# Nanobody design against a methylmalonyl-CoA mutase C-terminus

Target, the C-terminus protein of methylmalonyl-CoA mutase subunit alpha: MPKPKIIIAKLGLDGHDRGAKVIARALAEAGFEVVYTGIRQTPSQVVETAIQEDAKLIGISILSGSHLELVGELMRIMKEKGVSIPVLVGGIIPPEDKEALLKMGIAGVYGPGTSLKEIIDIVKKLVGVS

Starting nanobody: DVQLVESGGGLVQAGGSLRLSCAASGFRLDVYNMYWGRQAPGKGREWVSGINAANAVTAYASSVKGRFTISRDNAKNTLYLQMNNLKPEDTALYYCVKSKFYSVSIDSLDDEYYYWGQGTQVTVSS

Predicted complex (target, then binder):
């Protein structure tokens, strides 16, 4: 079977991508095909890439405090286009924002204390790879 | 086929406790966001609590926070709602809810985007 494709993206004006690259590399080593979109992506660009690549999961890495607005826009676009792909959000996420993200339909959140193995296991579960 | 079967409702005195269960079939409940909703007499449906797919992050409506606890048992494919310190305003038909799609906001709560169980009645007497 072809390797499941995973989109790893950073939204908005966020120029910091070290964490996203580390996660992308770890997922690639775990047997996924990773499409790293780079920095400063708009929600629309991420969704279009996910459609074009037939992605099975979208991982969003956010370092700034504007993540709710950007993630919300991404989820709205996915609903509008009929796209049903699990979305994970990572970064420094205040507890109150985790509830908001869950209400938006985010399948999971992770913070700096979440190990790479844990992230890989979550992705395997959501994509259906054992 | 997706089935959601709620149980555990009943009549309880104010201040009491109940635990609701939702037996899920047709899907693995730990790969979708799962919710409890409710509908009080003469009112619209409202969301009560949610638990996300990946890592069990939970959320609650402000009216129940601190009193209700959502949980799941993946081995039994069962969702729970522990309800403590019940109040008459908690009287409602309680529903187990699964989104039809991975990434759907809970805002609408309409049948187009969600599977709803048949519900279990909770009645809290004063």

At the starting site, the binder's CDR2 lay along target residues Lys98 to Val109, CDR1 reached target Lys125, and CDR3 covered target Met75, Lys79, Ser84 to Pro86, Lys103 and Met104. Numbering is sequential along each chain, not an antibody scheme.

Nothing was assayed: all structures and effects on binding were model predictions. Each trial mutated the reference, the best binder so far, and mutations were carried forward only where stated.

## Trial 1

V104T and S105Y changed CDR3, where Val104 grazed target Met104 and Ser105 hydrogen-bonded to the target's Lys103 backbone. The variant scored far below the reference. It had no reliable pose, leaving unclear whether the polar threonine or bulky tyrosine was responsible.

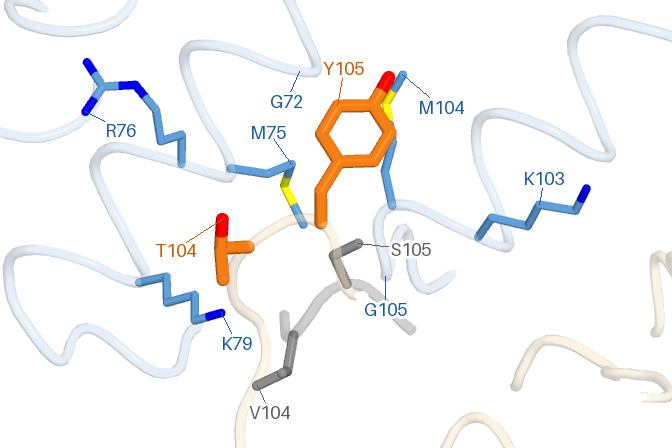
V104T and S105Y overlaid on the reference pose near target Lys103 and Met104, with old side chains gray, new ones orange and target residues blue. These views use one predicted model apiece and draw its polar contacts as dashes; the text follows the consensus of the predictions, so the two can differ.

## Trial 2

S105Y was next paired with Y102M, replacing a CDR3 tyrosine that rested on target Ile85 and Pro86 and hydrogen-bonded to Ser84 through its backbone. The pair was predicted to be harmless but no improvement. Met102 met target Pro86 and Leu126, while Tyr105 reached target Met75, Arg76 and Met104. Lost CDR2 contacts may have offset these gains. Since Tyr105 could fit, V104T became the likelier problem in trial 1.

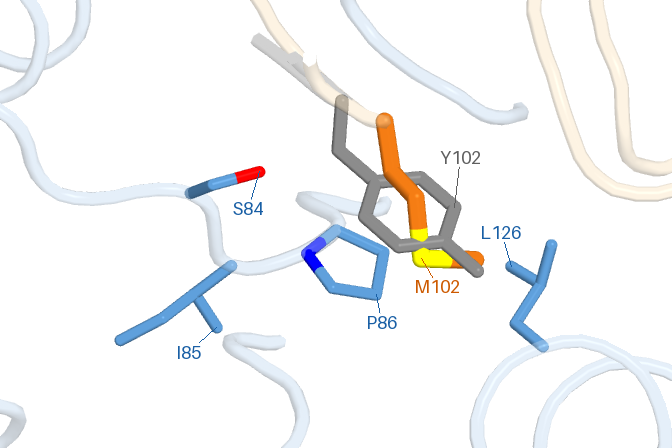
Y102M beside target Ser84, Pro86 and Leu126.

## Trial 3

A59N replaced a CDR2 alanine lying against target Glu99 and Leu102, and V104W enlarged the valine near target Met104. Together they were expected to hurt binding greatly. No convincing complex emerged; either larger side chain may have lacked room.

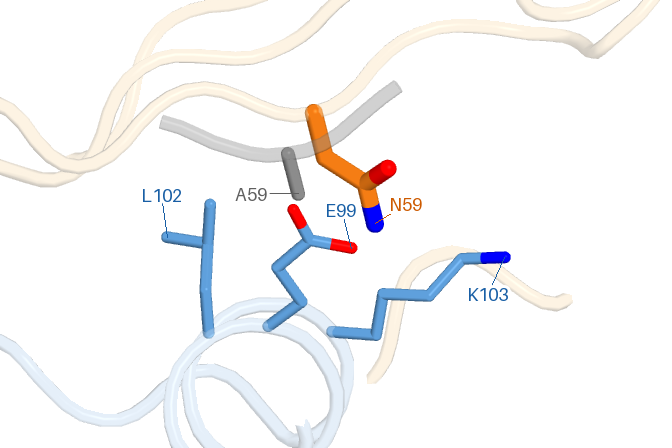
A59N near target Glu99 and Leu102.

## Trial 4

S103Q and Y113F altered CDR3. Ser103 had touched target Met75 and hydrogen-bonded to the Ile85 backbone, while Tyr113 leaned on target Lys79. This design ranked much lower. Its placement was uncertain, so lengthening the serine could not be separated from removing the tyrosine's hydroxyl.

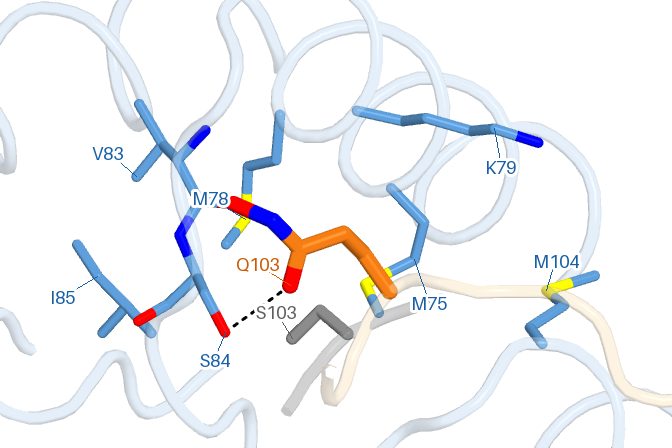
S103Q near target Met75 and Ile85.

## Trial 5

N52A and A59G trimmed CDR2, where Asn52 pressed against target Leu102 and Ala107, and Ala59 against target Glu99 and Leu102. The pair scored far above the reference and replaced it. Both smaller residues only skimmed the target, but binder Val57 gained contact with target Val109. Less bulk may have let CDR2 settle better, though neither mutation was tested alone.

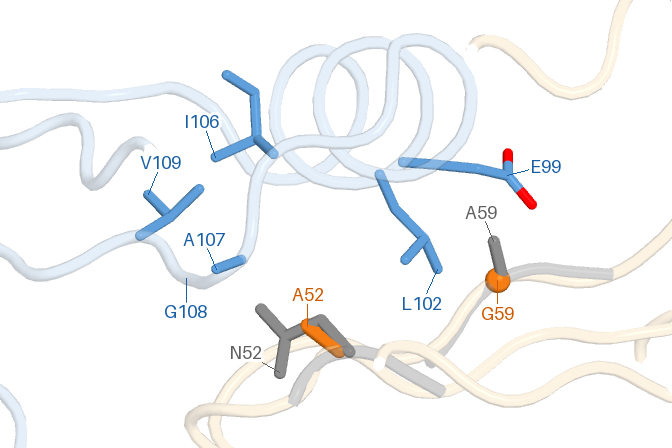
N52A and A59G facing target Glu99, Leu102 and Ala107.

## Trial 6

In CDR1, V31Q replaced a valine touching target Lys125, and N33L an asparagine hydrogen-bonded to the backbone of target Gly105 and Ile106. The prediction was for sharply diminished binding. The pose was unresolved, but leucine's side chain cannot form those hydrogen bonds, a plausible cost.

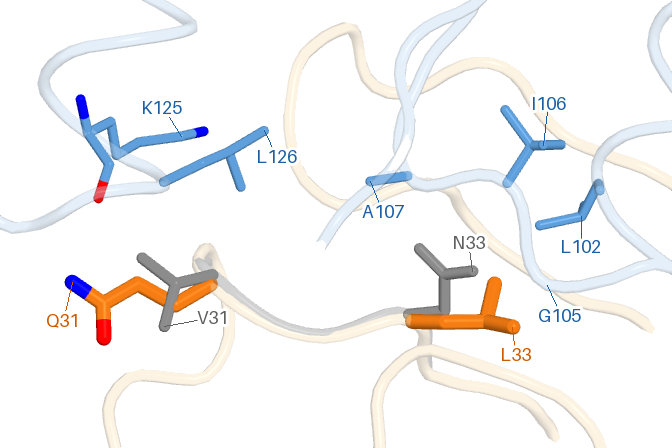
N33L and V31Q overlaid on the reference pose near target Gly105, Ile106 and Lys125.

## Trial 7

S103H replaced the serine bonded to the target's Ile85 backbone. I106E changed a CDR3 isoleucine that held target Lys103 through packing and a backbone hydrogen bond. The combination was predicted to be very harmful. His103 reached target Met78, Lys79 and Ser84, and Glu106 retained the Lys103 contacts, but binder Ser105 and Val57 lost interactions. Partly burying a carboxylate may have been costly, even beside a lysine.

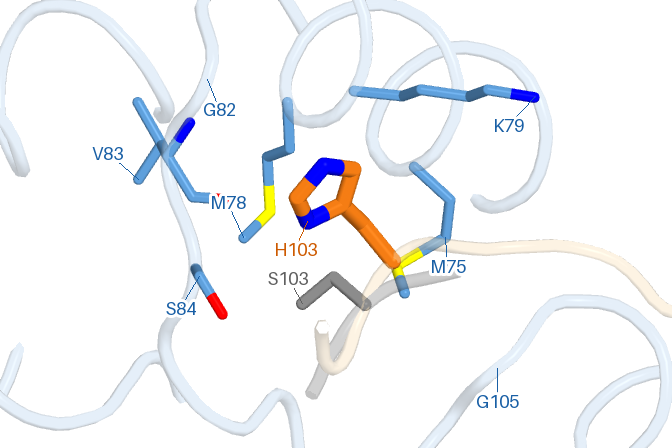
S103H among target Met78, Lys79, Val83 and Ser84.

## Trial 8

Y35T shrank a CDR1 tyrosine that brushed target Leu102 and Gly105, while S105W enlarged the serine beside target Lys103 and Met104. The result ranked far lower. No dependable pose was found. Losing Tyr35 might have removed support for the binder's loops, or tryptophan might have crowded the site.

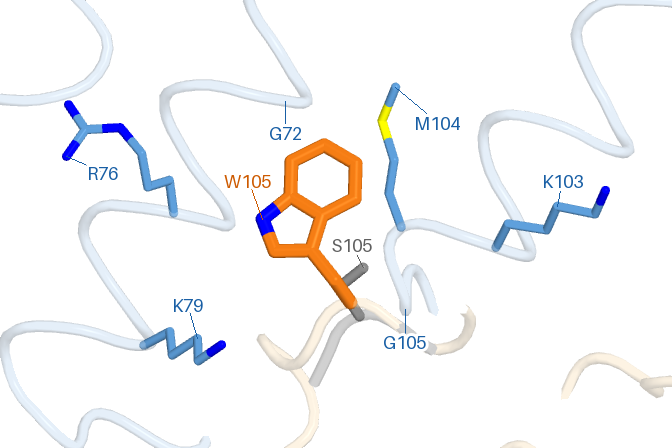
S105W near target Lys103 and Met104.

## Trial 9

R28K changed a CDR1 arginine marginally touching target Lys125, and Y113F again altered the tyrosine on target Lys79. Binding was expected to suffer badly. The model could not place this variant reliably. Y113F was shared with trial 4, hinting that the hydroxyl mattered, although the contacts did not show why.

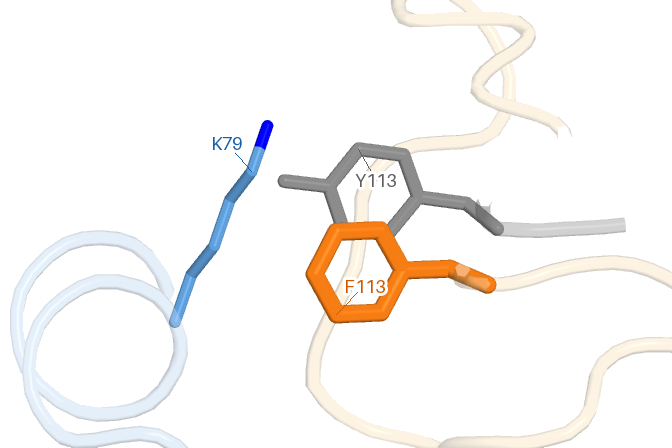
Y113F beside target Lys79.

## Trial 10

G50S and T58N changed CDR2 residues that only brushed target Leu102. The variant scored far below the reference. Binder Ser50 and Ala52 now sat against that leucine, while Asn58 stayed peripheral. These added contacts did not explain the decline.

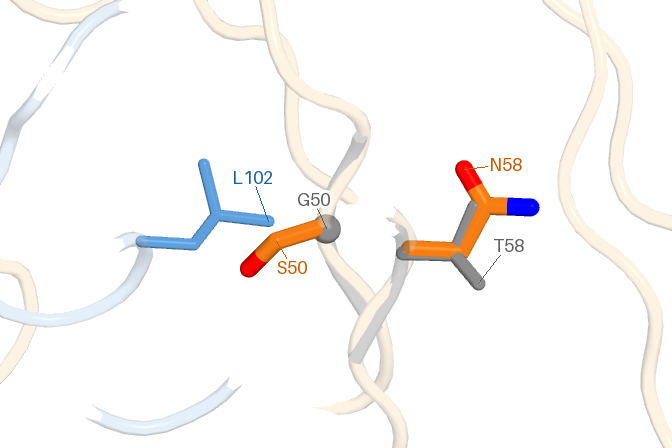
G50S and T58N around target Leu102.

## Trial 11

G50R put a long, charged residue at the glycine near target Leu102, and S105I replaced the serine bonded to the target's Lys103 backbone. The pair was predicted to diminish binding greatly. No trustworthy pose resulted. As in trial 10, a side chain at binder position 50 may have been unwelcome.

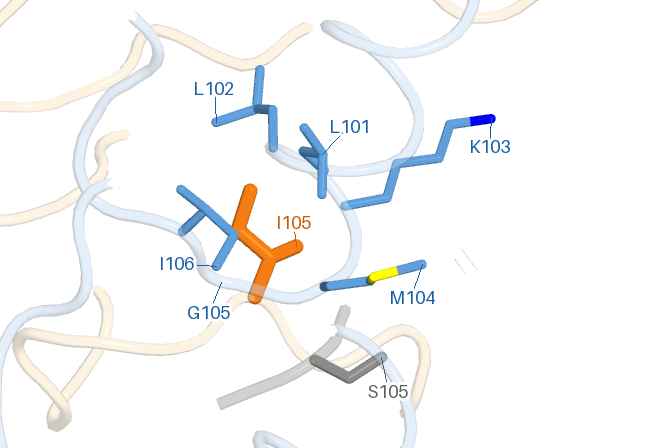
S105I overlaid on the reference pose near target Lys103 and Met104.

## Trial 12

N55W replaced a CDR2 asparagine that had no persistent target contact in this reference. I106V shortened the isoleucine against target Lys103. The design ranked higher and became the reference. Trp55 nestled among target Leu88, Gly108, Val109, Tyr110, Thr114, Ile119 and Ile122. Val106 kept the Lys103 contacts, though binder Ser105 lost its hydrogen bond. Filling this largely hydrophobic pocket was the likeliest benefit, but it was not isolated from I106V.

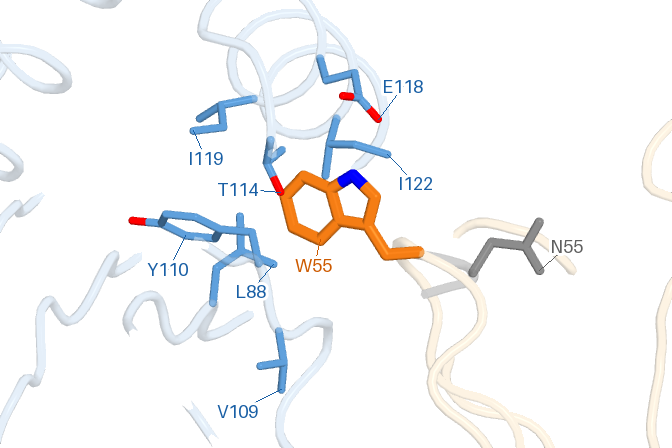
N55W among target Leu88, Tyr110, Ile119 and Ile122.

## Trial 13

W55F put a smaller ring in that pocket. S103H returned, replacing a serine that now touched target Met78 and hydrogen-bonded to the Val83 backbone. The pair was predicted to boost binding, and both mutations were carried forward. Phe55 preserved the pocket contacts and added target Glu118, while His103 lay against target Met78, Lys79 and Ser84. Either ring may have improved the fit. Histidine's acceptability here pointed toward I106E as the trouble in trial 7.

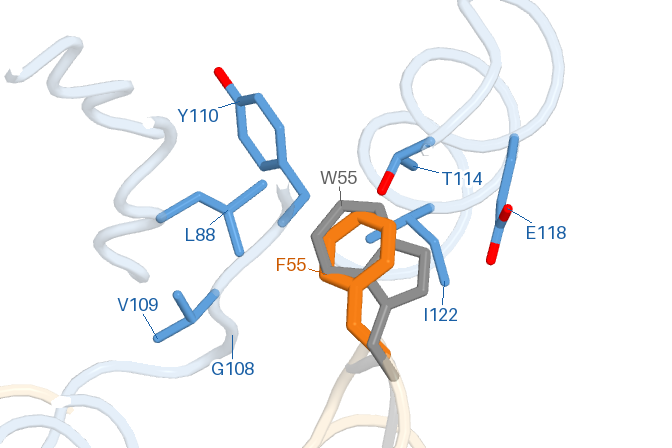
W55F beside target Leu88, Tyr110, Glu118 and Ile122.

## Trial 14

F55R replaced the pocket phenylalanine, and Y102P the tyrosine lying along target Ser84 to Pro86. These mutations were expected to hurt severely. The complex was poorly defined. Arginine would bring charge into nonpolar surroundings, while proline would restrict CDR3 and remove a backbone hydrogen-bond donor.

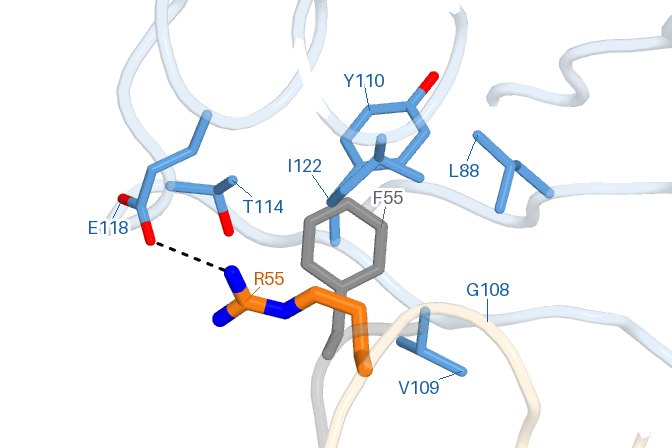
F55R near target Leu88, Tyr110 and Glu118.

## Trial 15

S105F enlarged the serine touching target Met104, and V106D replaced the valine holding target Lys103. The variant scored below the reference. Phe105 contacted both target residues, but Asp106 disengaged, and binder Asn33 lost its hydrogen bond to target Gly105. Together with trial 7, this suggested that acids suited binder position 106 poorly.

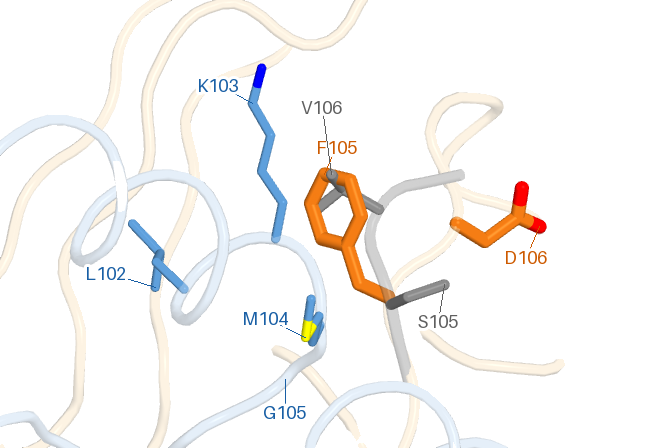
S105F and V106D beside target Lys103 and Met104.

## Trial 16

F55H changed the ring in the pocket, while F101E replaced a CDR3 phenylalanine resting on target Ser84. The design ranked much lower. Glu101 hydrogen-bonded to that serine, but His55 only grazed the pocket. A smaller, more polar ring probably filled it poorly, though F101E may also have contributed.

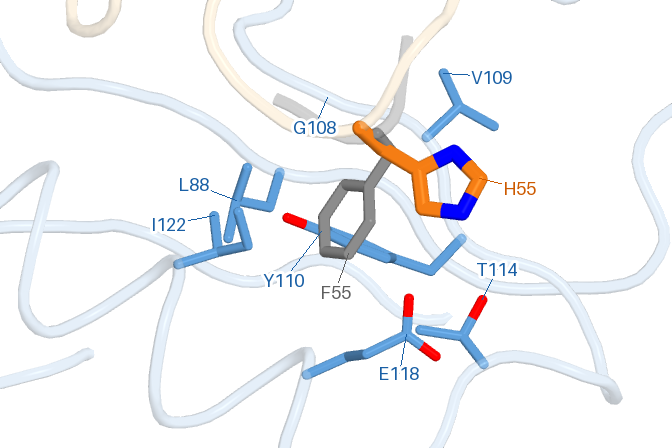
F55H near target Val109, Thr114, Glu118 and Ile122.

## Trial 17

F55V shortened the pocket residue, and G59Q enlarged the glycine skimming target Glu99 and Leu102. The pair was predicted to be strongly harmful. No credible pose formed. Valine may have been too short for the pocket, and glutamine, like asparagine in trial 3, too large for position 59.

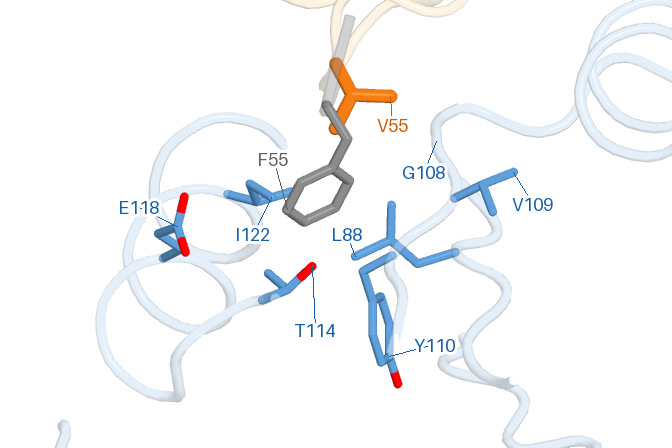
F55V near target Leu88, Tyr110 and Ile122.

## The final design and the target's preferences

The best design came from trial 13 and carried N52A, N55F, A59G, S103H and I106V. It scored far above the starting nanobody, with a confidently predicted interface.

Final sequence: DVQLVESGGGLVQAGGSLRLSCAASGFRLDVYNMYWGRQAPGKGREWVSGIAAAFAVTGYASSVKGRFTISRDNAKNTLYLQMNNLKPEDTALYYCVKSKFYHVSVDSLDDEYYYWGQGTQVTVSS

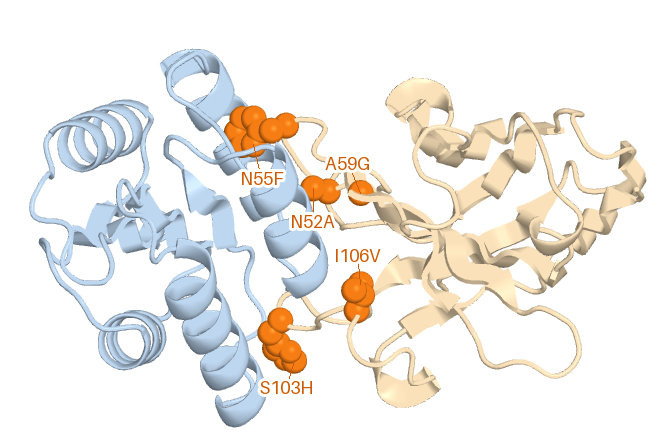
The final complex, with the target pale blue, the binder pale orange and side chains differing from the start as orange spheres.

The predictions favored a hydrophobic aromatic residue at binder position 55, filling the target pocket around Leu88, Tyr110, Ile119 and Ile122. Near target Leu102, they favored small binder residues: Gly50, Ala52 and Gly59. Binder Ala53 and Ala54 made backbone hydrogen bonds with target Ala107, and the polar Asn33 bonded to the backbone of target Gly105 and Ile106. In CDR3, the preferred design placed Phe101 and Tyr102 along the target's Ser84 loop, His103 by target Met78, Tyr113 on target Lys79, and an aliphatic residue at 106 against target Lys103.

The predictions disfavored arginine, histidine or valine at binder position 55, acids at 106, added bulk at 50 or 59, and the tested replacements of Asn33, Val104 and Tyr113. Because every trial paired mutations, these preferences for individual positions remained inferences.